Researcher: The surface this nanobody covers on its target, lysozyme, is made of several helices, a few strand residues and the neighbouring loops.

The target sequence is: MQISAEGLKIIQSAEKFEPKFYYENAHIATVGWGHALTTPAGQLIDYDVFGRAKADQLAREAMQRMFGKQEITVPEADALLTKDLARFVAAVNAVADDKTYQCEFDAMVSMAFNIGTAGFASSAVARLHKAGNRKVGQVSMSALSAAAKNKASPTDIKIAFVRWSNVNGAYSLGLFRRRLAEIMVYGGMKAEDALKTAWSFKG

The starting nanobody is: QWQLVESGGGLVQAGGSLRLSCTASGFPISKYNVGWYRQTAGNEREWVAFISINGEIDYADSVKGRFTISRDNAKNTVYLQMNSLKPEDTAVYYCAADHPRYGPASWGQGTPVTVSS

Predicted structure:
Amino acid sequence: MQISAEGLKIIQSAEKFEPKFYYENAHIATVGWGHALTTPAGQLIDYDVFGRAKADQLAREAMQRMFGKQEITVPEADALLTKDLARFVAAVNAVADDKTYQCEFDAMVSMAFNIGTAGFASSAVARLHKAGNRKVGQVSMSALSAAAKNKASPTDIKIAFVRWSNVNGAYSLGLFRRRLAEIMVYGGMKAEDALKTAWSFKG
Amino acid sequence: QWQLVESGGGLVQAGGSLRLSCTASGFPISKYNVGWYRQTAGNEREWVAFISINGEIDYADSVKGRFTISRDNAKNTVYLQMNSLKPEDTAVYYCAADHPRYGPASWGQGTPVTVSS
């Protein structure tokens, strides 16, 4: 299967379009919809590794090598995202089957893009989906927030998603809202409505 | 150069313990998901344990309750504490580091573990 426009809406709403390179929270040089810049040898341009001045030089060289310029357009960022998604699509296809709905697939690709292919492959989301335990049912945002904070056992797909709501071991409202939107899309809600509903949750 | 090196493998009697180390050079291991894997002759590598950059931990069912994964960022090292070892735990053990967004995995060369009955 391939990601649909609904899945792309989730990913692109969580990522701000950046036409020039910047350093994201882990100090990695990044552009577009969250595309990491690398050296010719494929090493991530991390300023904790190279120092800021060297990392800036490597990032400018990467921009020149890839695009011939220092500022990219939205269509160029979209093309990068499509290429970057290939490994996440492959990770989700490893657990998908002929009964997997497009909305389920899209939500899982969005999650894998955020937590990584190894994180997704080891997740209860991957395990429950592969086992056929795919019913979303009623969504209670406050109950799911409590489940995330208390690290509830992943007895259903909703709890399995929200178990991935931490930054450095602490609950993150931003990640929780992203997991909520992914749960709602997994259950068949349109991405725009899922995002609006998830971001209405305050706590 | 960035690399991972496994150590701490060896020969141990059934019921014994070993601690494996996965030490990163050239990059901060705290920014990567780390998995432990093992491989027996003629088989594919199997996943054993996982620790995310956010501290989420999980284990294969065959090792739950016996193995513990941990991370020491000051030493740039991830550990696998293996207790109550069984002959079926005999394998070459590998660690792999994967950036959640940008990966590919970096692999170590492996450390052999033999559990004798």

With each chain numbered sequentially, not by an antibody scheme, how do they meet?

Modeller: All the structures and outcomes here are computed, so they are plausible predictions that no measurement has confirmed. The binder's CDR1 loop lies by target L44, D46 and D48. CDR2 covers the target helix around S122 and the loop from W164 to G169. CDR3 reaches target E15, I28, R87 and F113.

Researcher: What does F27->A do in CDR1?

Modeller: Binder F27 only grazes target V49. The variant scores level with the running best, which is the starting design, and the edit is not kept. A27 makes no steady contact, and binder W2 loses its packing on target Q43, so these contacts seem to contribute little.

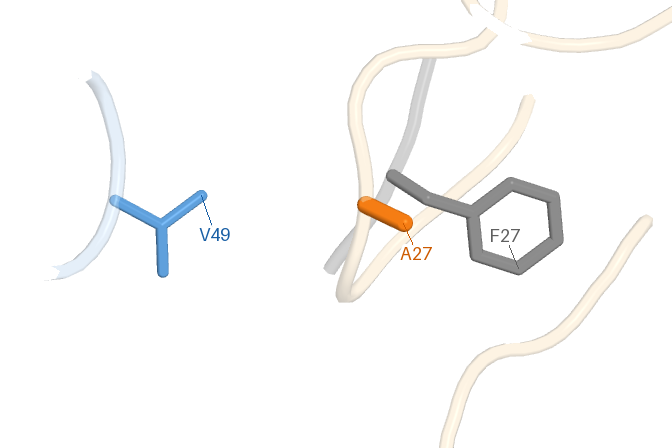
Binder edit F27->A beside target V49, with the old side chain gray, the new one orange and target residues blue. Only one of the repeated predictions is pictured each time, with dashes for its possible hydrogen bonds; only those that persist from model to model count as bonds in the text.

Researcher: And F50->T, in CDR2?

Modeller: The binder's F50 ring rests against target A118, G119, S122 and W164. With threonine, the modelled interaction gets weaker, so F50 stays. No reliable pose emerges to show new contacts, but a small polar side chain probably cannot cover this patch as a broad ring does.

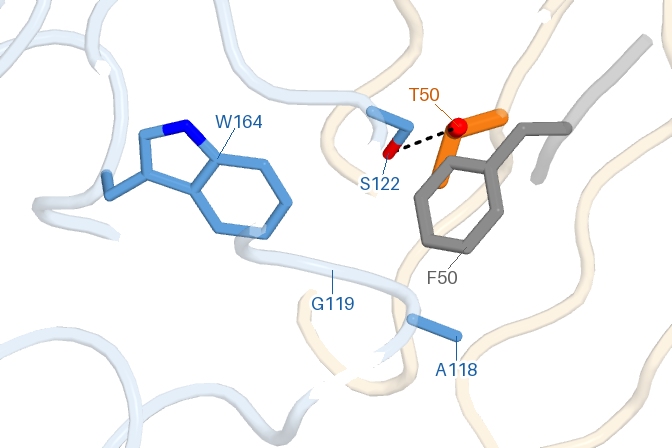
Binder edit F50->T with target A118, G119, S122 and W164.

Researcher: What about Y32->A?

Modeller: Y32, in CDR1, leans on target L44. The edit is expected to reduce affinity and is dropped. The binder cannot be placed with confidence, so it is only an inference that the ring helps by covering the leucine or by supporting its own loop.

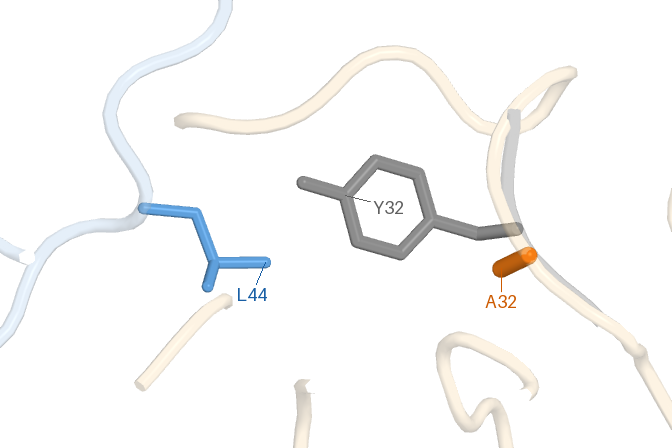
Binder edit Y32->A with target L44.

Researcher: Suppose F50->N comes together with D98->F.

Modeller: F50 covers the patch by target W164, while D98 in CDR3 brushes target R87, T117 and A118. This variant scores below the running best, and neither edit is kept. Its pose is uncertain and the two effects cannot be separated, though the result agrees with the earlier cost of losing the F50 ring.

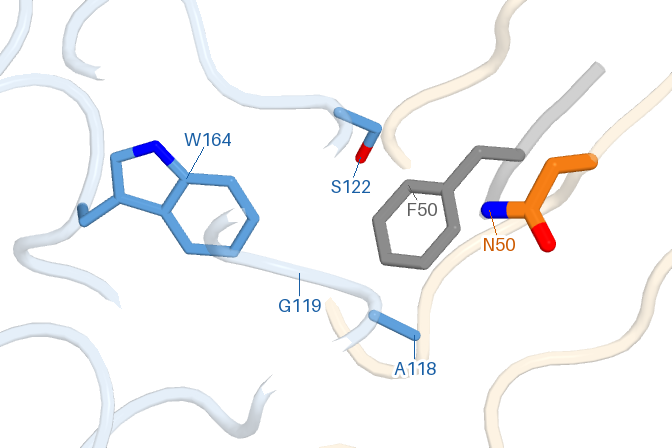
Binder edit F50->N with target A118, G119, S122 and W164.

Researcher: K31->D reverses a charge in CDR1. What follows?

Modeller: Binder K31 forms salt bridges with target D46 and D48 and a hydrogen bond to the backbone of target A26. Predicted affinity is essentially unchanged, and lysine stays. D31 packs against target H27 and hydrogen bonds to it, which may offset both the lost bridges and its own negative charge near target D46.

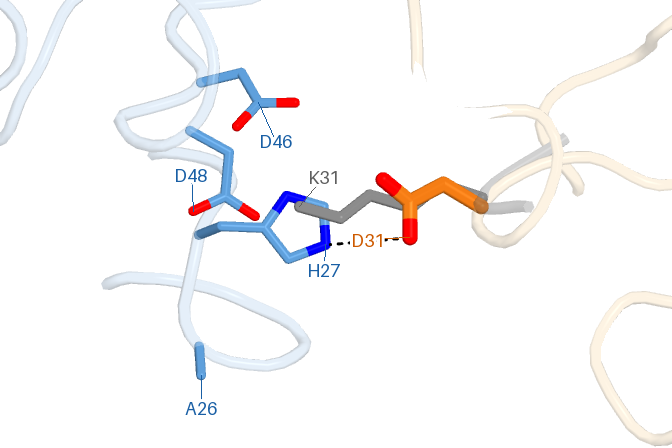
Binder edit K31->D with target A26, H27, D46 and D48.

Researcher: How does Y32->R fare alongside R101->A?

Modeller: Y32 touches target L44. R101, in CDR3, forms a salt bridge with target E15, lies against F113, and hydrogen bonds to the G34 backbone and, through its own backbone, to R87. The pair weakens the modelled interaction and is discarded. There is no dependable pose. Losing arginine's contacts could be costly, but so could replacing Y32.

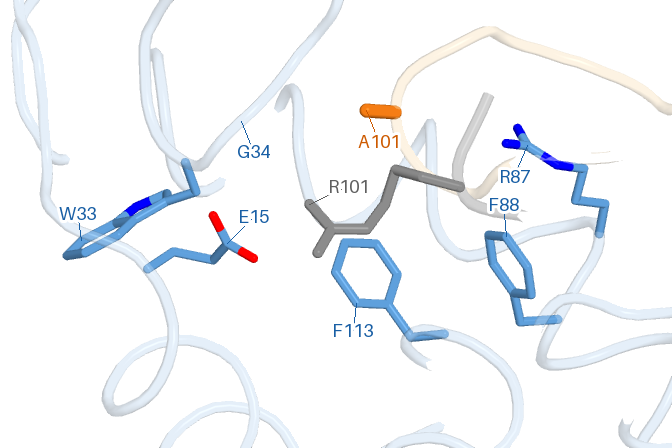
Binder edit R101->A with target residues including E15, G34, R87 and F113.

Researcher: What happens with D58->E and H99->R?

Modeller: D58, in CDR2, pairs with target R127. H99, in CDR3, touches target L44, and its backbone hydrogen bonds to target R87. The modelled interaction gets much stronger, and this variant becomes the running best.

E58 now rests on target S122 and forms a salt bridge with R163. R99 keeps the L44 contact and adds a bridge to target E24, while binder E56 loses a hydrogen bond to target N166. The longer side chains plausibly reach opposite charges more easily, but this variant cannot divide the credit between them.

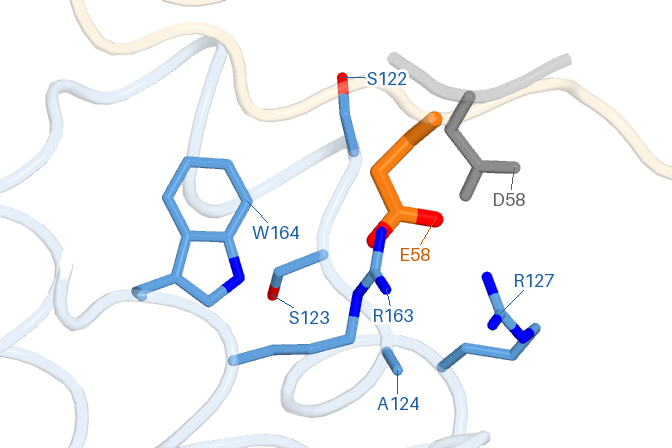
Binder edit D58->E with target residues including S122, R127 and R163.

Researcher: On that background, what does R101->F do?

Modeller: Binder R101 packs against target E15 and F113, with a salt bridge to E15 and a backbone hydrogen bond to R87. Phenylalanine is expected to reduce affinity sharply, so arginine stays. The prediction settles on no trustworthy pose. A ring could offer packing but cannot pair with glutamate, which suggests that this site needs arginine's charge or its flexible reach.

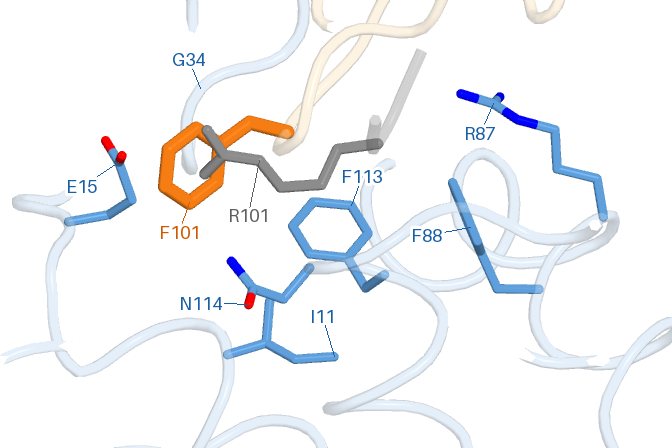
Binder edit R101->F with target residues including E15, R87, F88 and F113.

Researcher: And E58->Q?

Modeller: Binder E58 touches target S122 and bridges to R163. The variant scores far below the running best and is set aside. Q58 lies against target W164, with no salt bridge. Binder W47 and F50 lose contacts with target S122, and N54 loses a hydrogen bond to the target N166 backbone. New packing of binder E56 on N166 and a bridge from binder D98 to target R87 do not compensate. Since glutamine is about the size of glutamate, the missing charge is the likely cause.

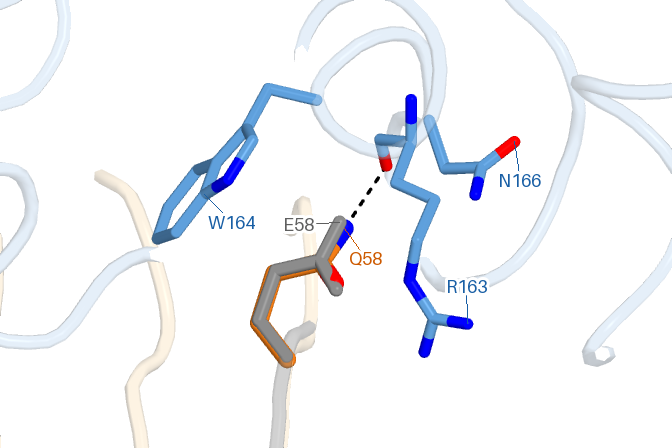
Binder edit E58->Q, with the old binder laid onto the new pose, near target R163, W164 and N166.

Researcher: What does K31->R bring?

Modeller: Binder K31 contacts target A26 and bridges to D46 and D48. Arginine is expected to enhance affinity, and it joins the running best. R31 keeps the A26 backbone bond and the D48 bridge, and adds a hydrogen bond to target H27. Binder R99 trades target E24 for D46 and the A26 backbone, E58 gains a bridge to target R127, and Y32 leaves target L44. Arginine's broad hydrogen-bonding tip may suit this polar patch, though the gain could lie in the wider rearrangement.

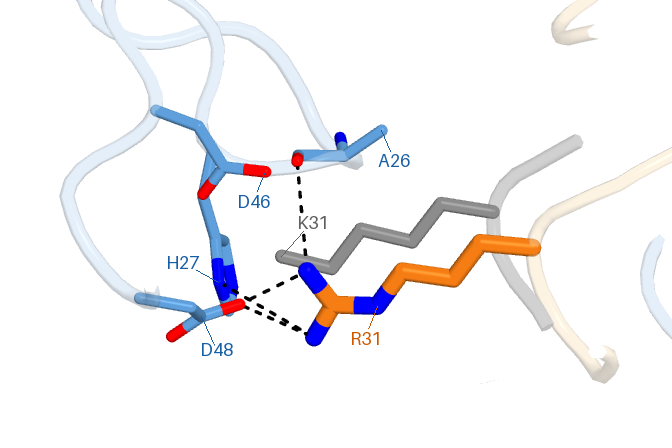
Binder edit K31->R with target A26, H27, D46 and D48.

Researcher: How about N54->G in CDR2?

Modeller: Binder N54 hydrogen bonds to the target backbone at N166, N168 and G169, and packs against N166 and V167. The modelled interaction gets weaker, so N54 is retained. Glycine only skims that loop, probably because it has no side chain to hold the exposed backbone. Contacts gained elsewhere, binder R31 with target H27, S52 with target W164 and Y102 with target E24, do not make up the difference.

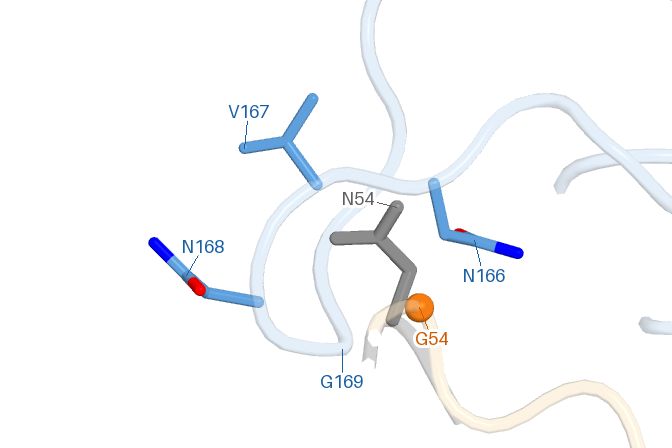
Binder edit N54->G with target N166, V167, N168 and G169.

Researcher: What if CDR3 takes both D98->N and Y102->N?

Modeller: D98 sits against target A118, and Y102 spreads over target E24, I28, A36 and L44. Together the edits score below the running best and are not kept. N98 hardly reaches A118 and N102 retains only L44, although binder P28, R31 and R99 gain some packing. The loss of aromatic cover over a largely hydrophobic patch is a reasonable explanation, but removing the D98 charge may also matter.

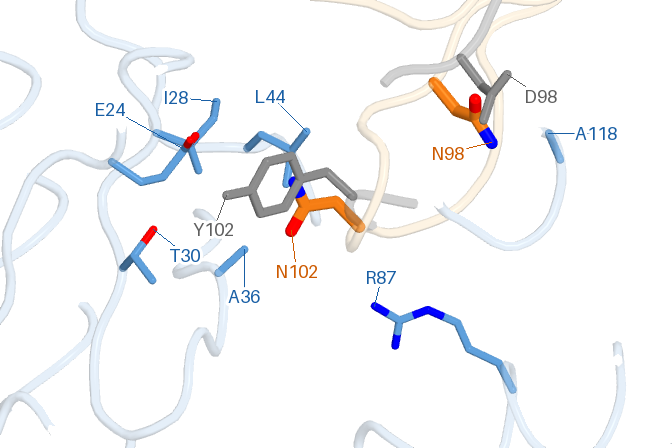
Binder edits Y102->N and D98->N with target residues including E24, I28, A36, L44 and A118.

Researcher: What comes of P100->V?

Modeller: In the running best, this CDR3 proline lightly touches target N114, I115 and G116. The modelled interaction stays about as strong, and valine is not adopted. V100 packs against target I115, binder R101 against target F88, and binder R31 against target H27. The extra contact brings no evident benefit.

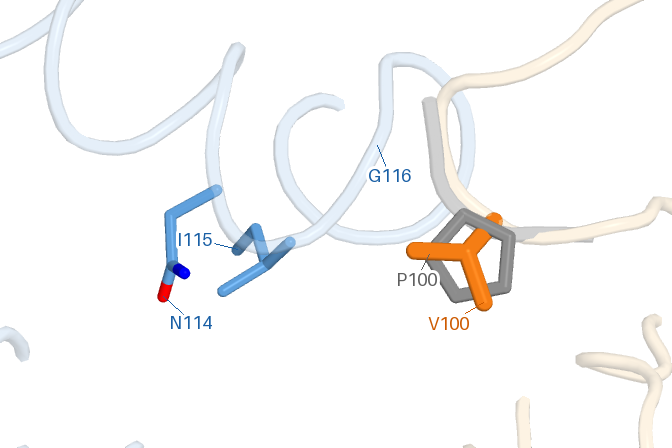
Binder edit P100->V with target N114, I115 and G116.

Researcher: And E56->S with E58->D, in CDR2?

Modeller: E56 lies on target W164, while E58 touches target S122 and S123 and bridges to R127. A large reduction in affinity is expected, so both glutamates stay. No pose is reliable enough to inspect. Shorter side chains may fall short of their partners, but D58 does reach R127 in the starting design, and neither edit can be blamed alone.

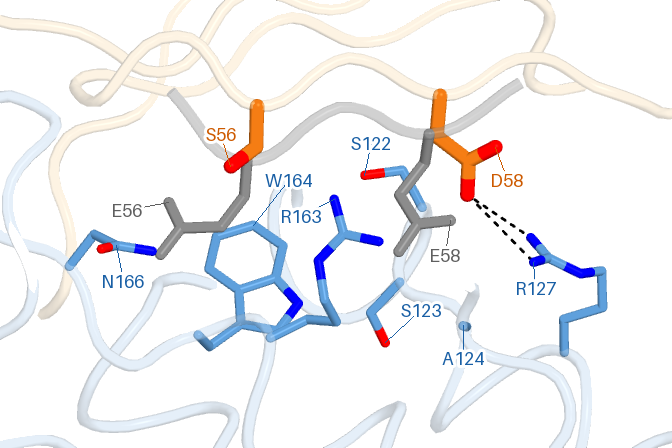
Binder edits E58->D and E56->S with target residues including S122, S123, R127 and W164.

Researcher: What about E56->I with G103->Y?

Modeller: E56 contacts target W164, and G103 in CDR3 just brushes target R87. This variant scores far below the running best and is dropped. Its placement on the target is unresolved. Branched isoleucine might fit poorly beside W164, or tyrosine might crowd a position that needs glycine.

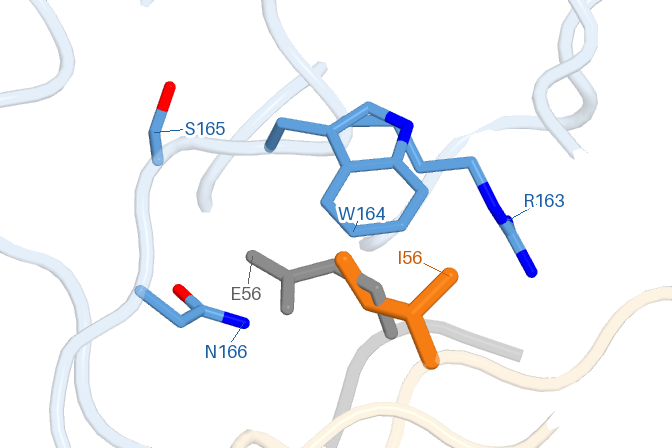
Binder edit E56->I with target R163, W164, S165 and N166.

Researcher: What does P100->G do?

Modeller: Binder P100 has only glancing contact with target N114, I115 and G116. With glycine the modelled interaction gets stronger, and the edit is carried forward. G100 scarcely touches I115 and G116, and hydrogen bonds from binder R31 to target H27 and binder N33 to target I115 disappear. The contacts do not explain the gain. Perhaps a freer backbone lets CDR3 settle in a way that proline and valine do not allow.

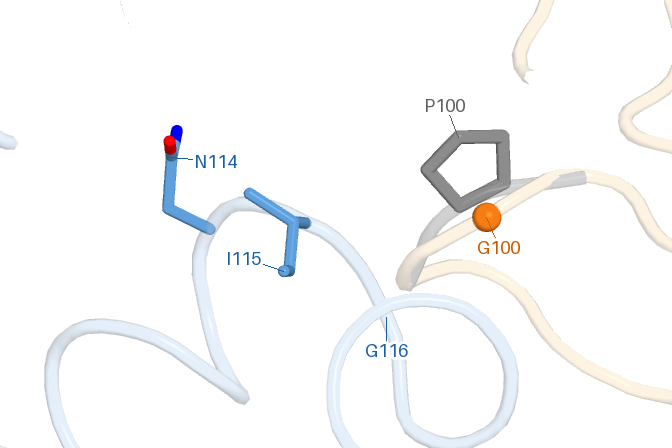
Binder edit P100->G with target N114, I115 and G116.

Researcher: Which design is best overall?

Modeller: The one carrying K31->R, D58->E, H99->R and P100->G. It scores far above the start, and its interface is predicted with confidence.

Its sequence is: QWQLVESGGGLVQAGGSLRLSCTASGFPISRYNVGWYRQTAGNEREWVAFISINGEIEYADSVKGRFTISRDNAKNTVYLQMNSLKPEDTAVYYCAADRGRYGPASWGQGTPVTVSS

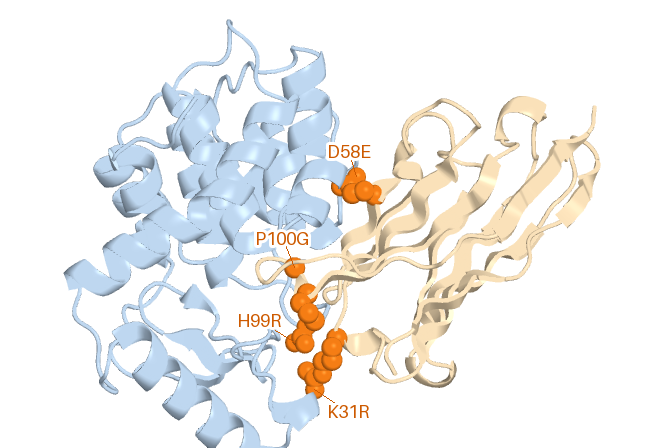
The whole final complex, with the target pale blue, the binder pale orange and the side chains that differ from the start as orange spheres.

Researcher: So what does this target want from a binder?

Modeller: The predictions favor long charged side chains facing opposite charges: binder R31 at target D48, R99 at target D46, R101 at target E15, and E58 at target R163 or R127. The evidence for R99 comes only from a paired edit.

They also favor an aromatic ring at binder position 50, over target A118, G119, S122 and W164, and probably another at 102, over target I28, A36 and L44. Tyrosine is preferred to alanine at binder position 32, even though its L44 contact does not persist. Asparagine suits position 54, where it can hydrogen bond to the target's loop backbone, and glycine suits position 100.

The predictions argue against shrinking those rings, removing the N54 side chain, neutralizing E58 or swapping R101 for a hydrophobic ring. They also suggest caution at E56 and G103, which change only in paired edits. Added packing alone, as with V100, is no assurance of higher predicted affinity.